The target was an acyl carrier protein from Myxococcota.

Target sequence: MTKEEIFEKIQSVLVDSFELDPSCVVPTAHLMDDLDLDSIDAIDLAVAIERETSLDISEEELRSLRIVQDAVDLIERRLAEA

Starting antibody Fv, numbered sequentially along each chain: VH: QVQLVQSGAEVKKPGASVKVSCKASGYTSASRRTTWVRQAPGQGLEWMGWISPVYRKINYAQRLQGRVTMTTDTSTSTAYMELRSLRSDDTAVYYCARGPEWIPDDDEEDSGPWGQGTLVTVSS VL: DIQMTQSPSSLSASVGDRVTITCRASQSIRYRLNWYQQKPGKAPKLLISAASILLSGVPSRFSGSGSGTDFTLTISSLQPDDFATYYCQQLRSGRHTFGQGTKLEIK

A model of the two together, with the target as the first chain:
Amino acid sequence: MTKEEIFEKIQSVLVDSFELDPSCVVPTAHLMDDLDLDSIDAIDLAVAIERETSLDISEEELRSLRIVQDAVDLIERRLAEA
Amino acid sequence: QVQLVQSGAEVKKPGASVKVSCKASGYTSASRRTTWVRQAPGQGLEWMGWISPVYRKINYAQRLQGRVTMTTDTSTSTAYMELRSLRSDDTAVYYCARGPEWIPDDDEEDSGPWGQGTLVTVSS
Amino acid sequence: DIQMTQSPSSLSASVGDRVTITCRASQSIRYRLNWYQQKPGKAPKLLISAASILLSGVPSRFSGSGSGTDFTLTISSLQPDDFATYYCQQLRSGRHTFGQGTKLEIK
């Protein structure tokens, strides 16, 4: 998958499952401070990523995410290792 | 254990400004939001806004836009809230609270503590 | 802003009663809701986060439920220490509004 395809999947998850405004879900958006997500949302995001990609995101990997682009980069890296 | 200690009570005249401080002791994570909430006598809690020091993001209540300024000093672990052009209906107890982390540590609470409150009285 | 409406505004109940307080959001907030207890002269105390997660040190007689727009705080067996005002707060939008509060008086 390309980075753009990965971003589109993550955006779709955030909009559809987290009910976020599509215009707010941009690569530089801060997960907590721009998207107002919390620790429960972080867990739900990891579950949604597993459903979409079959990747098992560790707590340490999840803790490292700050902006949307971080999640794109993590998924790209993990898919390349498979 | 984190404690938030706020500055002391103040009496102000209409048209003045007030600046309330909120200092964290015991725990000094600079990444957490500080939220400000006020409560007029006999009334409910009113969310005023929050400030995130890491990304310098700020969000104010719509009612307070243009009158409120929130700042932080990470070197002293202190947050500030300034309210200008005071009116009698700004008489309230002002609280600060620390926000949650993205993934909290196993040994820490999911939400931060509240300060003890600062009474601001606006009277002529 | 998302408006939060609590019901009832006040109630009186006896020790041992089951008490239910509701909170309704003007639009979906998923599970982004906190419940607070406030006693006179004190700062609010967080009881429940994410609609249903009981904070450490909070008695198990407190529970929260709901998602979307309708949320409930329940005290299964009211104790004298539970005399307080209870608030919900939504955390879905960037402006984290409170409900107007519910004053619980013990008979």

All structures and outcomes here are computational predictions, untested by experiment.

## Round 1: Two basic residues

The model suggested that heavy-chain K to Y at position 57, with light-chain R to H at position 30, left affinity far below that of the starting design.

Heavy-chain K57 had formed a salt bridge with target D34, while light-chain R30 had paired with target D41 and rested against F18 and E19. The variant could not be placed reliably, perhaps because it gave up positive charges facing an acidic surface.

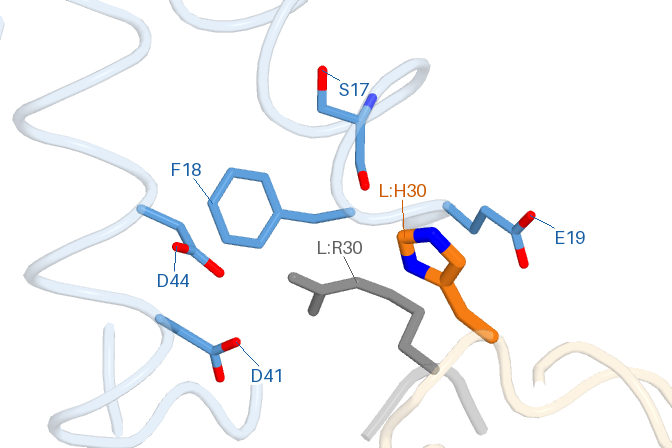
Light-chain R to H at position 30 (old side chain gray, new orange), with target F18, E19 and D41 in blue. In every panel, a dashed line is a polar contact in that particular model; the description keeps to bonds found in a majority of the models.

## Round 2: Rearranging aromatics

Predicted binding was far weaker after heavy-chain W to E at position 102 and light-chain R to W at 30, Y to F at 31 and S to F at 93.

Heavy-chain W102 had nestled among target L31, M32, L37 and A42, a greasy setting ill suited to glutamate. Light-chain Y31 had hydrogen-bonded to target D41 and D44, and phenylalanine lacks its hydroxyl. With no trustworthy structure, both explanations remained inferences.

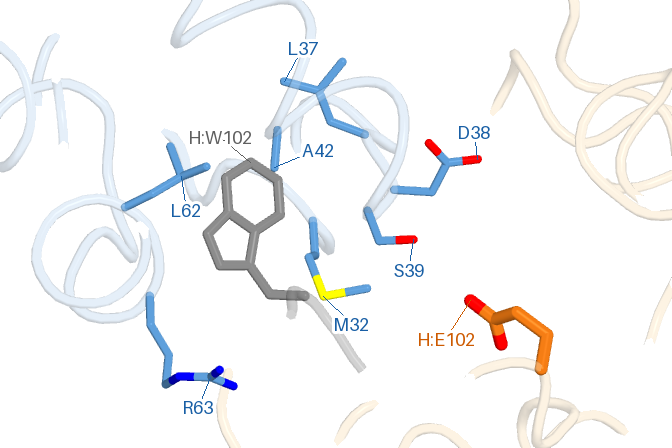
Heavy-chain W to E at position 102, overlaid on the earlier pose beside target M32, L37 and A42.

## Round 3: Adding light-chain acids

A form with heavy-chain R to Y at position 33 and I to L at 103, plus light-chain L to E at 91 and R to D at 92, was predicted to perform far worse than the running best.

Heavy-chain R33 had formed salt bridges with target D33 and D36, and light-chain R92 with target E19. Removing these while adding acids nearby plausibly turned attraction into repulsion, though no dependable complex emerged.

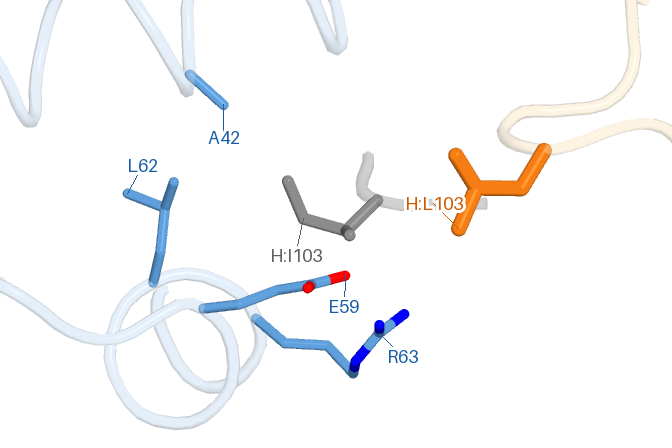
Heavy-chain I to L at position 103, overlaid on the earlier pose beside target E59, L62 and R63.

## Round 4: Across the light-chain loops

Incorporating light-chain R to Y at position 30, I to L at 53, L to F at 91 and S to K at 93 was expected to reduce affinity sharply.

Light-chain I53 had leaned on target I40, while L91 and S93 had only grazed target D36. The new contacts were uncertain, but losing light-chain R30's salt bridge was again a suspect.

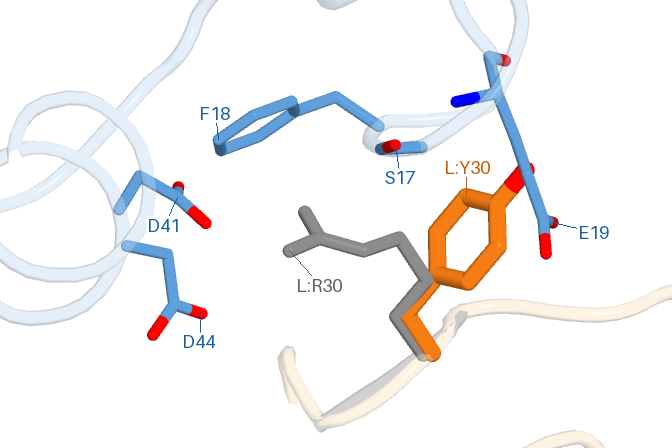
Light-chain R to Y at position 30, overlaid on the earlier pose beside target F18, E19 and D41.

## Round 5: A ring in CDR-H3

The model put affinity far lower after heavy-chain E to Y at position 101.

The glutamate had merely brushed target M32 and S39, yet this lone mutation left no reliable binding arrangement. Such faint contacts did not explain the drop.

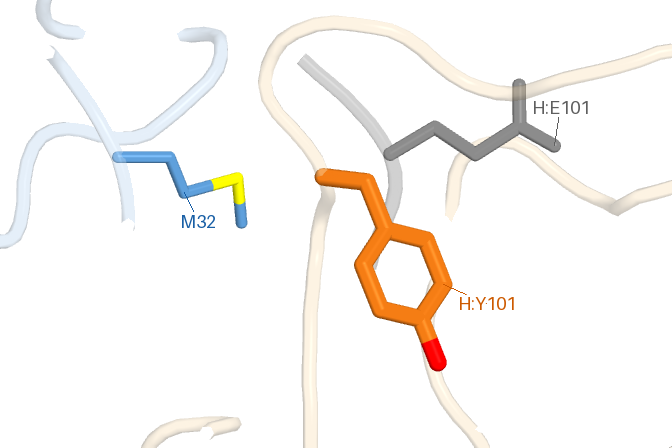
Heavy-chain E to Y at position 101, near target M32.

## Round 6: Lysine and valine

Computed binding after heavy-chain R to K at position 33 and light-chain S to V at 28 was far weaker.

Heavy-chain R33 had engaged target D33, D36 and the M32 backbone, whereas light-chain S28 had scarcely reached target E19. Lysine keeps the charge but may not have matched arginine's spread of hydrogen bonds. The variant's placement was too uncertain to tell.

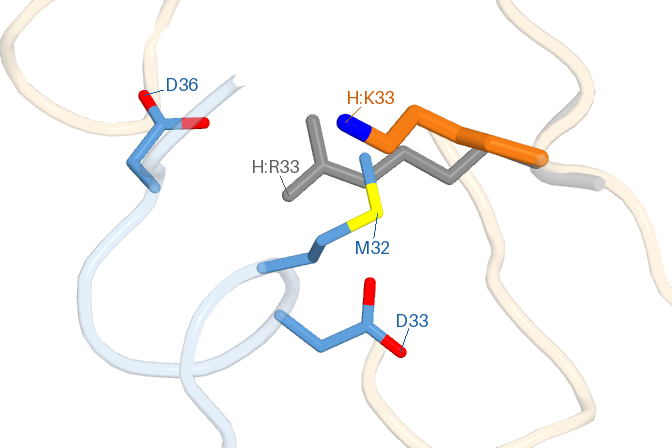
Heavy-chain R to K at position 33, overlaid on the earlier pose beside target M32, D33 and D36.

## Round 7: Around the edges

With heavy-chain P to L at position 100 and light-chain S to A at 28, I to L at 53 and L to R at 91, the design was predicted to fare far worse than the running best, still the starting design.

Apart from light-chain I53 against target I40, these residues had made only glancing contacts. No credible complex emerged, and the old contacts offered little explanation.

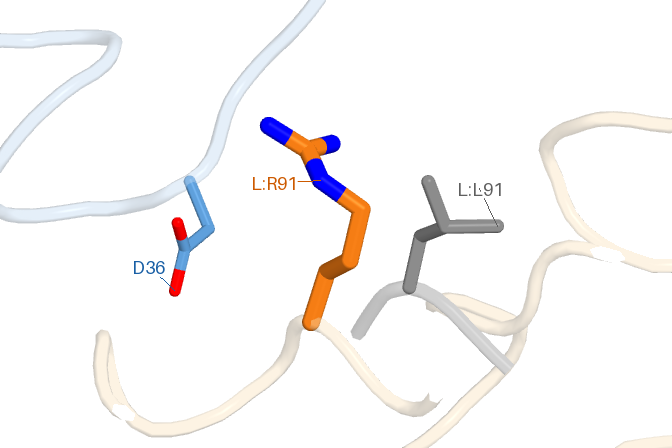
Light-chain L to R at position 91, near target D36.

## Round 8: An acid in CDR-H2

Incorporating heavy-chain V to E at position 54 boosted predicted affinity, giving a new running best.

Valine had made no lasting contact, but glutamate reached target R66 and formed a salt bridge, the likely source of the gain. Elsewhere, light-chain Y31 switched a hydrogen bond from target D44 to D38, light-chain G94 gained a backbone hydrogen bond to target D36, and light-chain R92 lost its salt bridge to target E19.

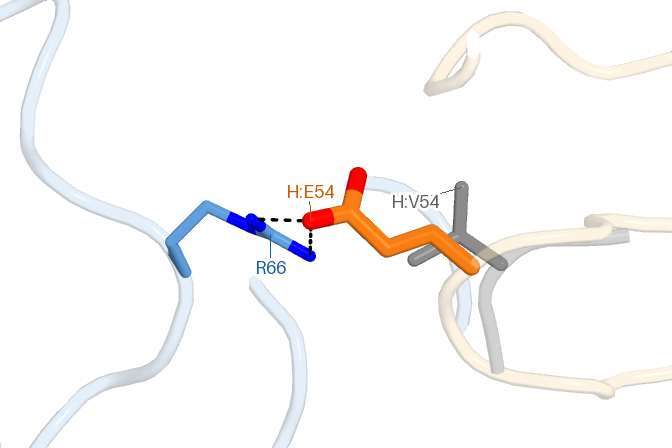
Heavy-chain V to E at position 54, with target R66.

## Round 9: Smaller side chains

The model suggested that heavy-chain Y to N at position 55, with light-chain R to K at 32, raised affinity. Both were carried forward.

Heavy-chain N55 kept tyrosine's contact with target H30 and added one with D33. Light-chain K32 preserved the salt bridges to target D38 and D41 and the hydrogen bond to the D36 backbone. A compact polar residue may have suited position 55, but neither mutation was tested alone.

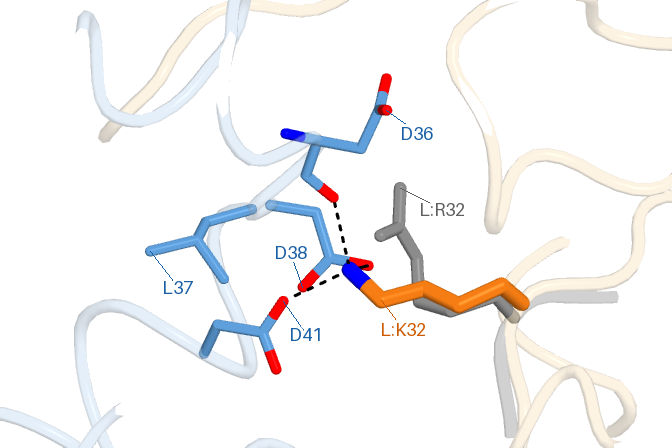
Light-chain R to K at position 32, with target D36, D38 and D41.

## Round 10: An amide in CDR-H1

Predicted binding after heavy-chain S to N at position 31 was about the same, and the mutation was not kept.

Neither residue engaged the target steadily. Heavy-chain W102 gained a hydrogen bond to the target's L65 backbone, without evident benefit.

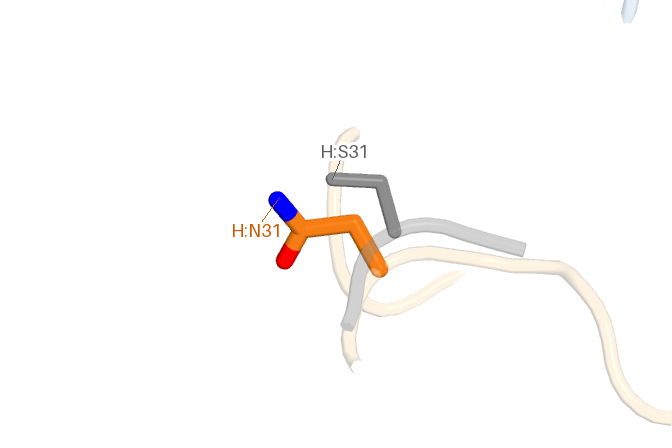
Heavy-chain S to N at position 31, with no target residue close enough to draw.

## Round 11: Moving arginines

A form combining heavy-chain P to L at position 100 with light-chain S to R at 28, R to N at 30 and R to I at 92 performed far worse than the running best in the model.

Light-chain R28 gained a salt bridge to target E19. However, light-chain N30 lost arginine's hold on target F18 and D41, and light-chain I92 lost the hydrogen bond to the target's E19 backbone. A new charge pair nearby apparently could not compensate.

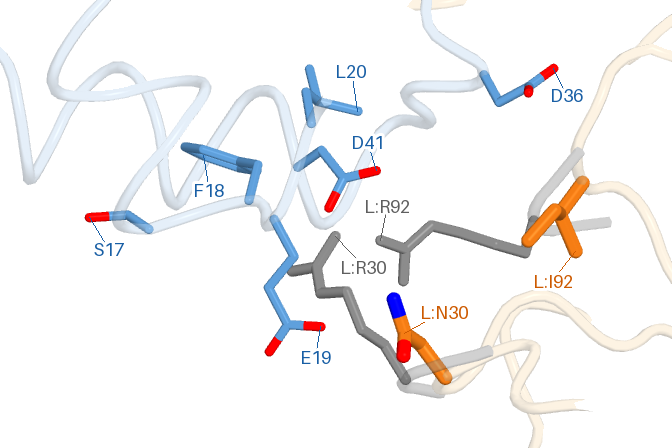
Light-chain R to N at position 30 and R to I at 92, with target F18, E19, D36 and D41.

## Round 12: Threonine, aspartates and arginine

Incorporating heavy-chain N to T at position 55, G to D at 99 and E to D at 101, plus light-chain H to R at 96, was expected to boost affinity. All four entered the running best.

Heavy-chain T55 added a hydrogen bond to target D33, and heavy-chain D101 formed a salt bridge with target R66 that the longer glutamate had not made. Heavy-chain E54 gained a hydrogen bond to target H30, although heavy-chain R33 and light-chain Y31 lost theirs to target M32 and D38, respectively. Heavy-chain D99 and light-chain R96 had no stable target partner, making 55 and 101 the likelier, though unproven, contributors.

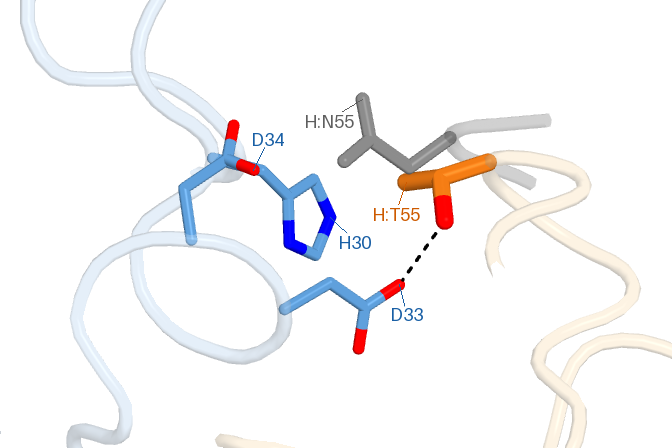
Heavy-chain N to T at position 55, with target H30, D33 and D34.

## Round 13: From acid to aromatic

The model suggested that heavy-chain D to Y at position 105 left affinity roughly where it was, so aspartate stayed.

Tyrosine lay against target R63 instead of forming a salt bridge with it. Aromatic rings often sit well on arginine, so the trade may have been even.

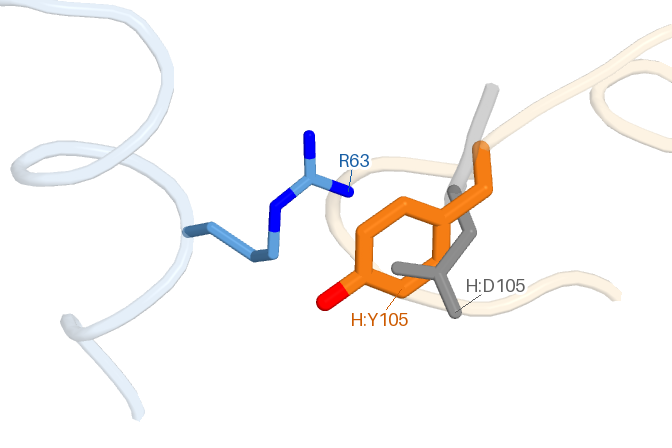
Heavy-chain D to Y at position 105, with target R63.

## Round 14: Changing side-chain lengths

Modelled binding was far weaker after heavy-chain T to R at position 55, D to E at 101 and G to S at 112, with light-chain L to V at 33.

Heavy-chain R55 still touched target H30 but lost D33, and heavy-chain E101 lost the salt bridge to target R66. Heavy-chain E54 also let go of target H30. The other two mutated sites made no steady contact, so disruption of this polar network seemed the likelier cause.

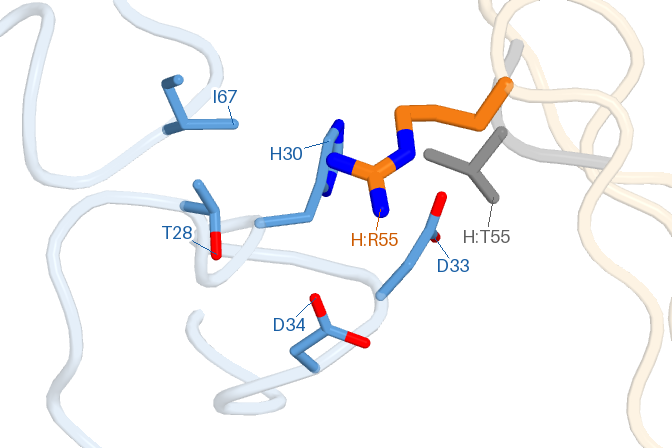
Heavy-chain T to R at position 55, with target H30, D33 and D34.

## Round 15: Threonine and leucine

The form with heavy-chain I to T at position 58 and light-chain R to L at 92 was predicted to perform on a par with the running best, and was not adopted.

Heavy-chain position 58 stayed out of steady contact. Light-chain R92 had by then regained its salt bridge to target E19, and leucine gave up both that and the backbone hydrogen bond, suggesting they were dispensable.

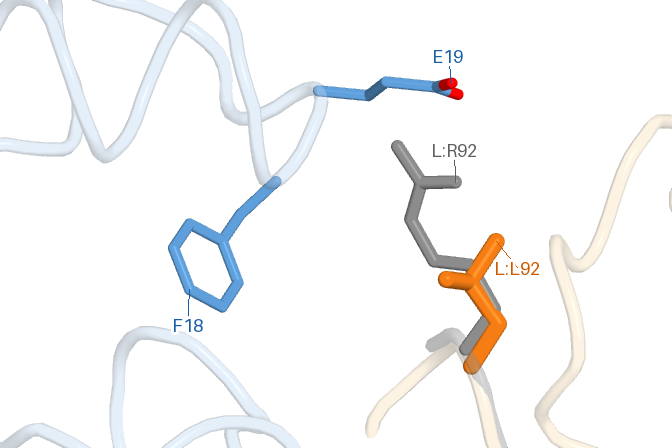
Light-chain R to L at position 92, with target F18 and E19.

## Round 16: Along CDR-H3

Incorporating heavy-chain I to F at position 103 and D to N at 105 was not expected to alter affinity appreciably. Neither was kept.

Heavy-chain F103 retained contacts with target E59, L62 and R63 but lost A42. Heavy-chain N105 replaced the salt bridge to target R63 with a hydrogen bond, again suggesting that charge was optional there.

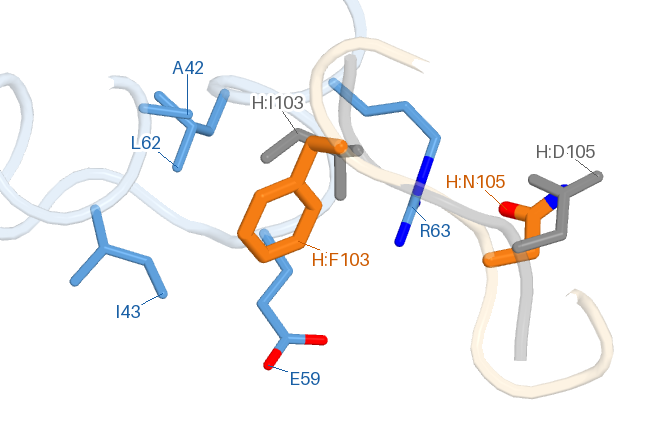
Heavy-chain I to F at position 103 and D to N at 105, with target A42, E59, L62 and R63.

## Round 17: Lysines and polar residues

The model suggested that heavy-chain T to K at position 55, P to T at 100 and D to K at 106, with light-chain L to N at 91, left affinity far lower.

Replacing heavy-chain D106 removed a like charge near target E59, and light-chain R96 gained a salt bridge to target D36. But heavy-chain K55, E54 and D101 lost their links to target D33, H30 and R66, respectively. As in round 14, a long basic residue at 55 may have unsettled the network.

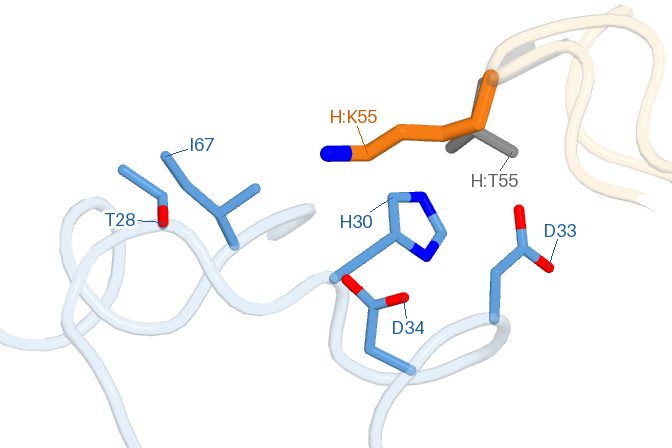
Heavy-chain T to K at position 55, with target H30, D33 and D34.

## The final design

The best design came from round 12, with far stronger predicted binding than the start and a moderately confident interface. It carried the new residues E54, T55, D99 and D101 in the heavy chain, and K32 and R96 in the light chain.

Final sequence: VH: QVQLVQSGAEVKKPGASVKVSCKASGYTSASRRTTWVRQAPGQGLEWMGWISPETRKINYAQRLQGRVTMTTDTSTSTAYMELRSLRSDDTAVYYCARDPDWIPDDDEEDSGPWGQGTLVTVSS VL: DIQMTQSPSSLSASVGDRVTITCRASQSIRYKLNWYQQKPGKAPKLLISAASILLSGVPSRFSGSGSGTDFTLTISSLQPDDFATYYCQQLRSGRRTFGQGTKLEIK

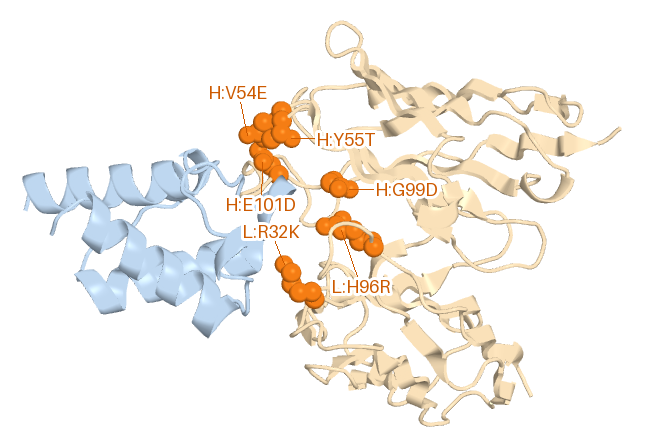
The final complex, with the target pale blue, the binder pale orange and side chains that differ from the start as orange spheres.

The predictions favored positive charges facing the target's acids: heavy-chain R33 and K57 at target D33 and D34, and light-chain R30 and K32 around target D41 and D38. They also favored keeping hydrophobic bulk, with heavy-chain W102 and I103 in the patch around target M32, A42 and L62, and light-chain Y31 and I53 on target I40. Much of this evidence came from combined mutations.

Around target H30, D33 and R66, the model preferred heavy-chain glutamate at 54, a small polar residue at 55 and aspartate at 101. Heavy-chain 105 and light-chain 92 tolerated some change. The predictions argued against long basic residues at heavy-chain 55, tyrosine at heavy-chain 101, and replacing heavy-chain R33, heavy-chain W102 or light-chain R30.